Paired replacements in a nanobody against a Saccharomycetales protein

The target is the ribosomal protein/NADH dehydrogenase domain-containing protein from Saccharomycetales.

Target sequence: MSQMFPKLPTGRFTRQFARLNNIANFPNSAVRVPATVNRLELVLKQNVQQGHMGLHQFKKWNLPTIQFHNPELCIVVKRVKVESKDEALKVPASLVINYTDGTSKTFDCKNKRSEDIMTQFIDLTGAEKVPDSEIPVWGRK

Starting nanobody, numbered sequentially along the chain: QVQLQESGGGLVQAGGSLRLSCAVSGISISNINMYWYRQAPGKQRELVAIIDSDGGTMYADSAKGRFTISRDNTKNTVYLQMDNLKPEDTAVYYCNAIINYRSYWGQGTQVTVSS

All structures here are computer models, and the effects on binding are predicted from them rather than measured.

1. The starting nanobody is our template, and this mutant gives it D52W in CDR2 and Y101D in CDR3. The template has no reliable pose, so neither old residue has assignable contacts. With these replacements, the complex is predicted to be less stable. The mutant cannot be placed reliably either, which leaves the cause open.

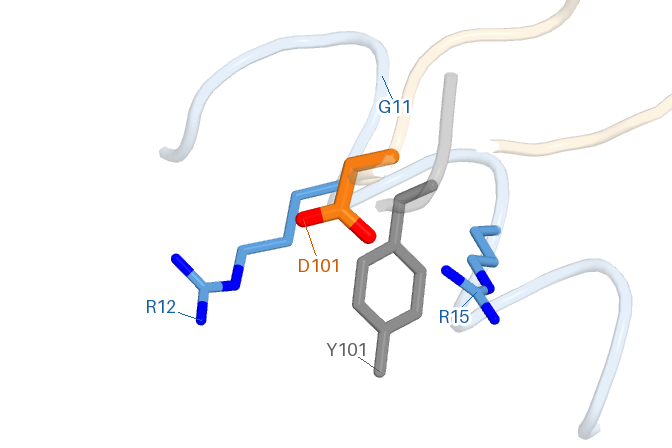
Y101D near target G11, R12 and R15, with the old binder laid onto the new pose (old side chain gray, new orange, target residues blue). Here and below, any dashes link polar atoms that lie close in one sampled model; only those that persist from model to model count as bonds in the text.

2. M58Y in CDR2 adds an aromatic ring, while Y101F in CDR3 removes a hydroxyl; what the old residues touch is unknown. The modelled binder is likely looser than the template. Its position stays uncertain, so we cannot trace the loss to either change.

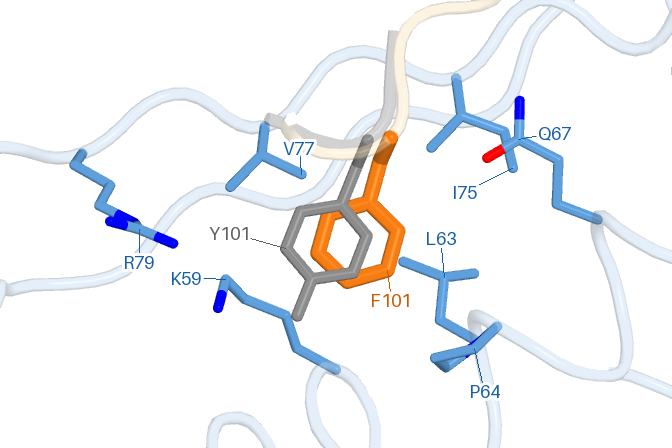
Y101F with target K59, L63, P64, Q67 and V77.

3. D52N neutralizes a CDR2 acid and N100Q lengthens a CDR3 amide, both at sites without established partners. The predicted affinity probably trails that of the template. No dependable pose emerges to explain the difference.

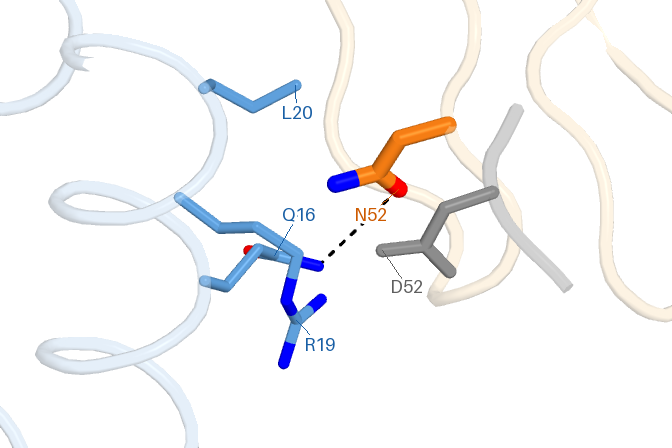
D52N with target Q16, R19 and L20.

4. N33I in CDR1 and G56W in CDR2 put hydrophobic side chains in place of an amide and a glycine whose contacts are undefined. In the prediction, this mutant looks like a step backward. The added nonpolar surface brings no settled binding mode, and there are no contacts to interpret.

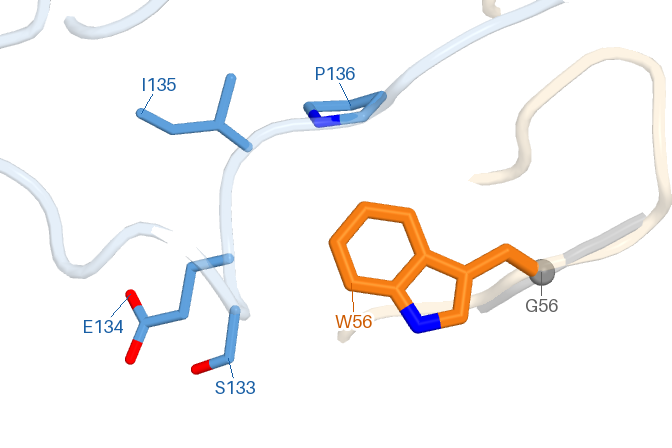
G56W near target S133, E134, I135 and P136, with the old binder laid onto the new pose.

5. N33G removes a CDR1 side chain, and I98L moves a branch point in CDR3. Again the old contacts are unknown. The calculation suggests poorer binding. Glycine could loosen the loop, but without a trustworthy pose that is only a guess.

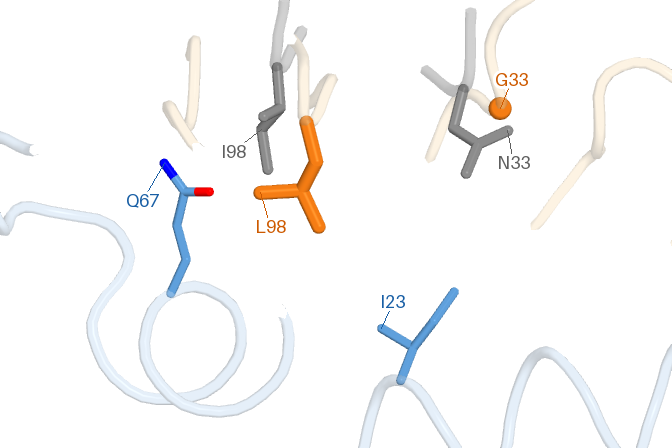
I98L and N33G with target I23 and Q67.

6. M58A trims a CDR2 methionine and S103F enlarges a CDR3 serine, neither with a known partner. If the binder takes both, the complex is expected to be less stable. Its orientation is unresolved, so the structure offers no reason.

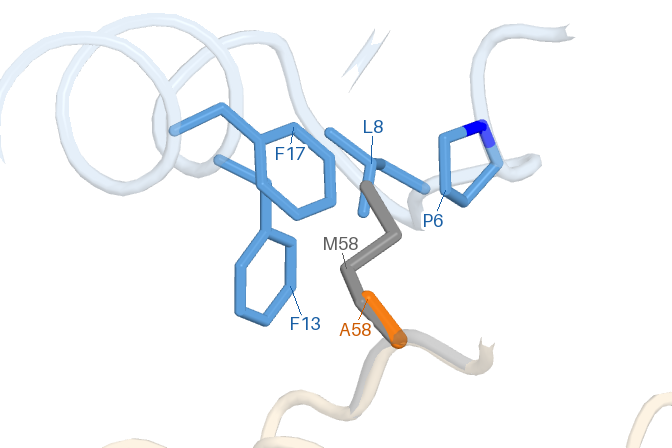
M58A near target P6, L8, F13 and F17, with the old binder laid onto the new pose.

7. I32D adds an acid to CDR1 while D54G takes one from CDR2; we cannot say what either original residue meets. By prediction, the mutant likely binds more loosely than the template. Net charge is unchanged, but the docking is too uncertain to reveal a local cause.

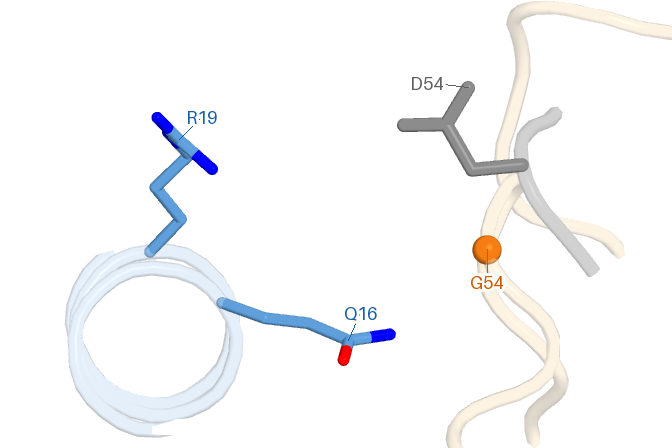
D54G with target Q16 and R19.

8. M58F puts a ring into CDR2, and Y101S takes one out of CDR3, with no template contacts to guide us. The computed affinity falls short of the template's. This mutant also lacks a credible pose, so the loss goes unexplained.

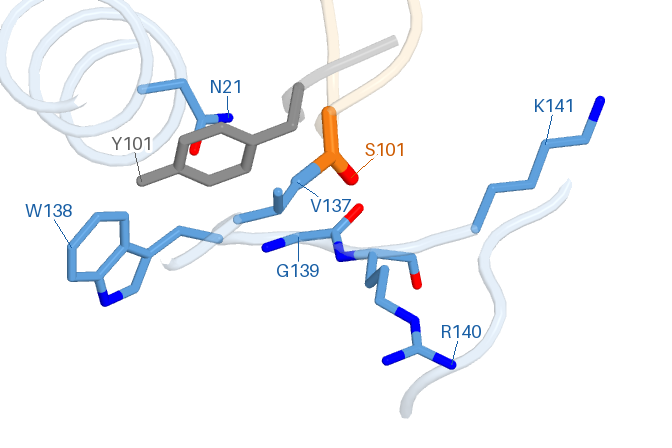
Y101S near target N21, V137, W138 and R140, with the old binder laid onto the new pose.

9. G56S and M58D make CDR2 more polar at two positions whose partners are undetermined. The modelled result looks like a setback. There is no firm geometry to tell us why, and the starting sequence remains the template.

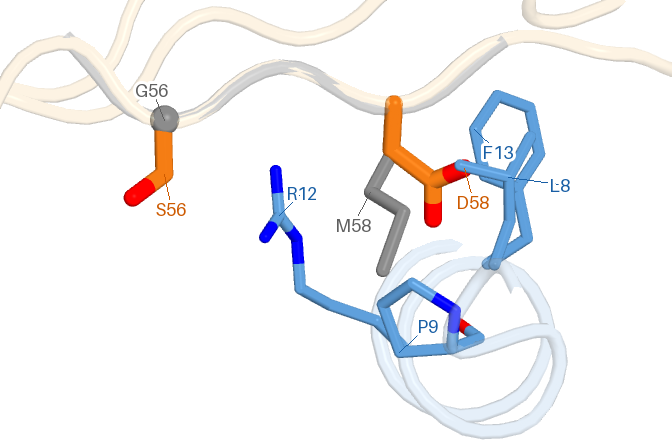
M58D and G56S near target L8, P9, R12 and F13, with the old binder laid onto the new pose.

10. S28T adds a methyl group in CDR1, and N100D turns a CDR3 amide into an acid; neither old residue has assignable contacts. The calculation points to far better binding, and this mutant becomes the template. The pose is now well defined: binder D100 forms a salt bridge with R79 on a target strand, while T28 makes no consistent contact. A carboxylate offers arginine a charge that asparagine cannot, so the bridge plausibly anchors CDR3. The replacements arrive together, however, and an indirect contribution from T28 remains possible.

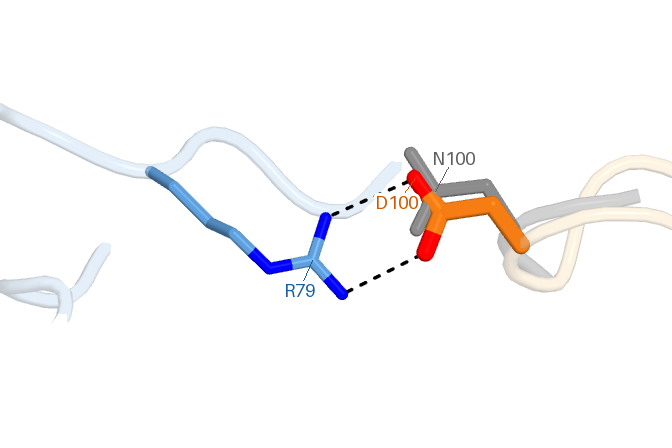
N100D with target R79.

11. G56S in CDR2 is paired with Y101L in CDR3. Binder G56 only grazes target Q16. Binder Y101 lies against target K59, L63, P64 and V77, hydrogen bonds to the K59 backbone, and uses its own backbone to bond with Q67. With both replacements, the complex is predicted to be far less stable. The defined pose disappears. Leucine has neither the flat ring nor the hydroxyl, which probably matters at this site between helix and strand, although losing glycine could also strain CDR2.

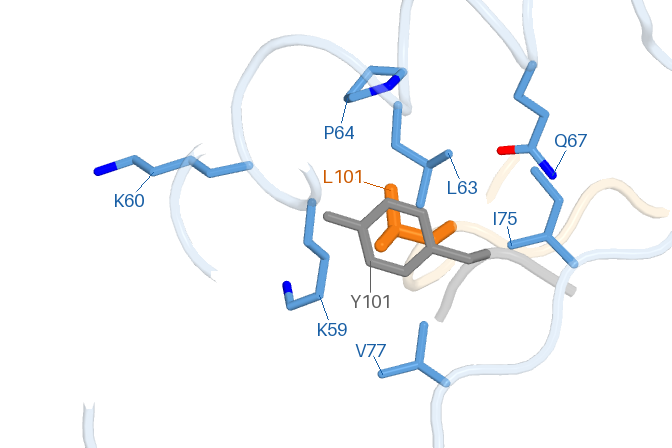
Y101L with target K59, L63, P64, Q67 and V77.

12. D54Q replaces a CDR2 acid that forms a salt bridge with target R19, and I98N replaces a CDR3 residue resting against target Q67. The binder is predicted to be looser than the template. Binder N98 still rests on Q67, but Q54 only brushes R19. Losing the charge pair on that helix is a reasonable explanation, though making position 98 polar may cost something too.

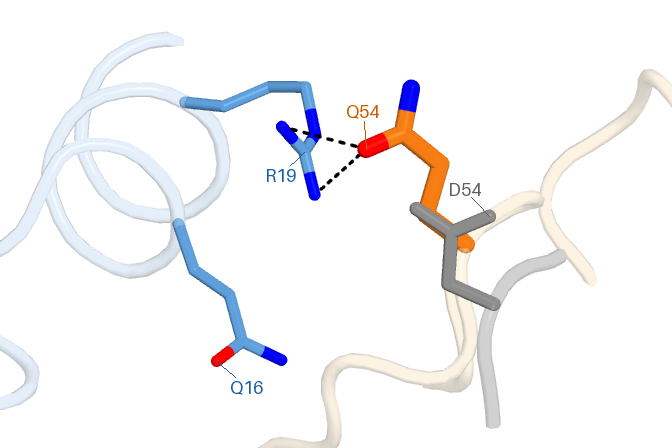
D54Q with target Q16 and R19.

13. D100R and R102K both fall in CDR3, where D100 pairs with target R79 and R102 lightly touches target I75 and V76. The predicted affinity lies far below the template's. The binder can no longer be placed with confidence. An arginine facing R79 would turn attraction into repulsion, which fits the proposed anchoring role of D100, but the milder R102K is not tested separately.

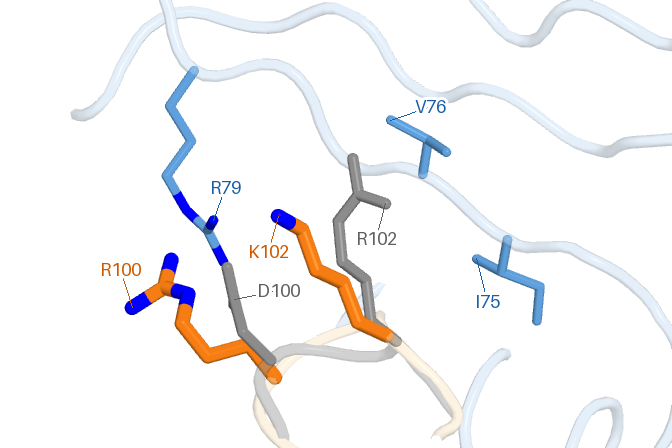
D100R and R102K near target I75, V76 and R79, with the mutant laid onto the template's pose.

14. N33D changes a CDR1 residue with no persistent target contact, and M58A shortens a CDR2 side chain lying against target Q16, F17, L20 and W138. In the model, this mutant looks like an improvement, and it becomes the template, retaining S28T and N100D. Binder D33 now forms a salt bridge with target R19, while binder D52 loses its own bridge to that arginine. Of the methionine's partners, A58 keeps only W138. Perhaps R19 is better engaged from position 33, or the smaller residue lets the surfaces settle together; we cannot separate the two. M58A also appears in the unfavorable mutant 6, so its effect may depend on the surrounding sequence.

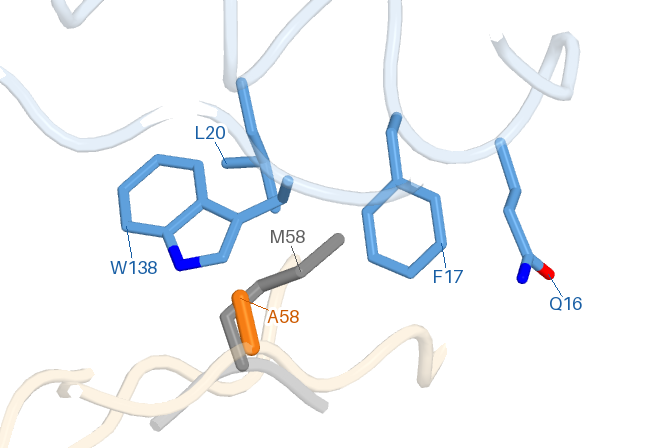
M58A with target Q16, F17, L20 and W138.

15. Y59P in CDR2 comes with Y101L in CDR3. The backbone of binder Y59 hydrogen bonds to target W138, while Y101 still sits among target K59, L63, P64 and V77 and bonds to K59 and Q67. The calculation suggests far poorer binding. No stable placement survives. Proline restricts the backbone and removes its amide hydrogen, which could disturb the W138 contact. Both mutants carrying Y101L fare very badly, which casts suspicion on the leucine without isolating it.

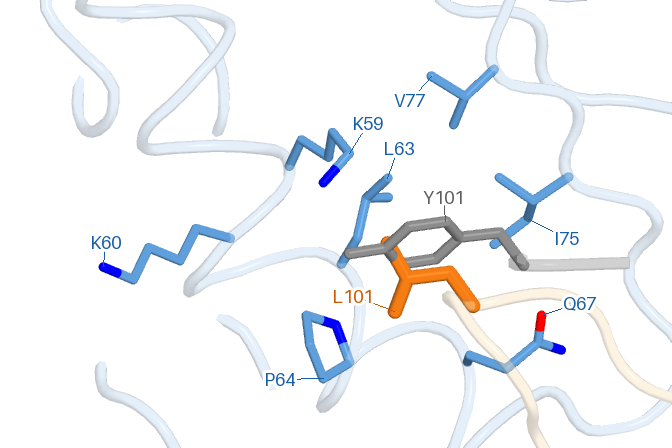
Y101L with target K59, K60, L63, P64, Q67, I75 and V77.

16. D52E lengthens a CDR2 acid that skims target Q16, R19 and L20, and S103R replaces a CDR3 serine in marginal contact with target Q67 and P71. With this pair, the complex is expected to be far less stable. The pose becomes uncertain, and such light original contacts do not explain so large a loss. The longer side chains may crowd the interface, or the added arginine may suit this basic target poorly.

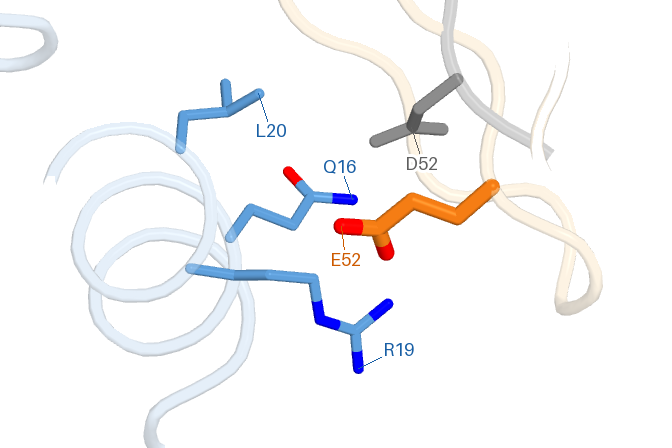
D52E with target Q16, R19 and L20.

The best design is mutant 14, which carries S28T, N33D, M58A and N100D. It has a confidently modelled interface and is predicted to bind far better than the starting nanobody.

Final sequence: QVQLQESGGGLVQAGGSLRLSCAVSGITISNIDMYWYRQAPGKQRELVAIIDSDGGTAYADSAKGRFTISRDNTKNTVYLQMDNLKPEDTAVYYCNAIIDYRSYWGQGTQVTVSS

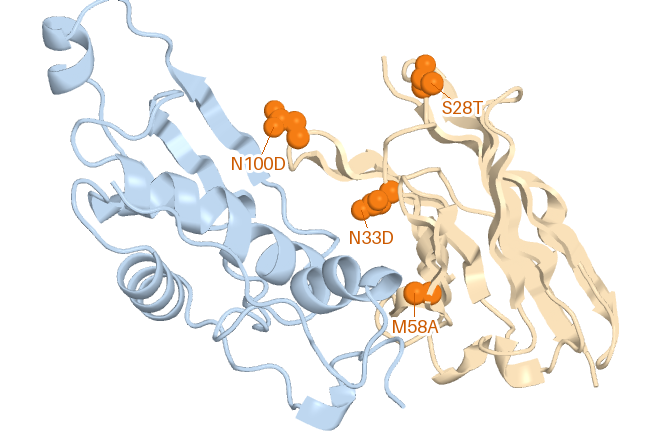
The whole final complex, with the target pale blue, the binder pale orange and the side chains that differ from the start as orange spheres.

The predictions favor a binder that offers short acidic side chains to two target arginines: D100 to R79 on the strand, and D33 to R19 on the helix. They also favor keeping tyrosine at binder position 101, where it combines packing against target K59, L63, P64 and V77 with hydrogen bonds. Nearby, binder I98 rests on target Q67.

Target W138 is met by nonpolar binder residues L47, I50 and A58 and by the Y59 backbone, with L47 also reaching target F68 and I50 reaching L20. The framework adds Y37 and W105 against target P71 and R45 against E72. No mutant tests these framework positions or I50.

Because every replacement comes paired, the cautions are inferences. The predictions argue against a positive charge at binder position 100, leucine at 101, proline at 59, loss of the acid at 54, and enlarging 52 and 103 together. They favor well-placed aspartates, with the tyrosine and the packing around target W138 retained.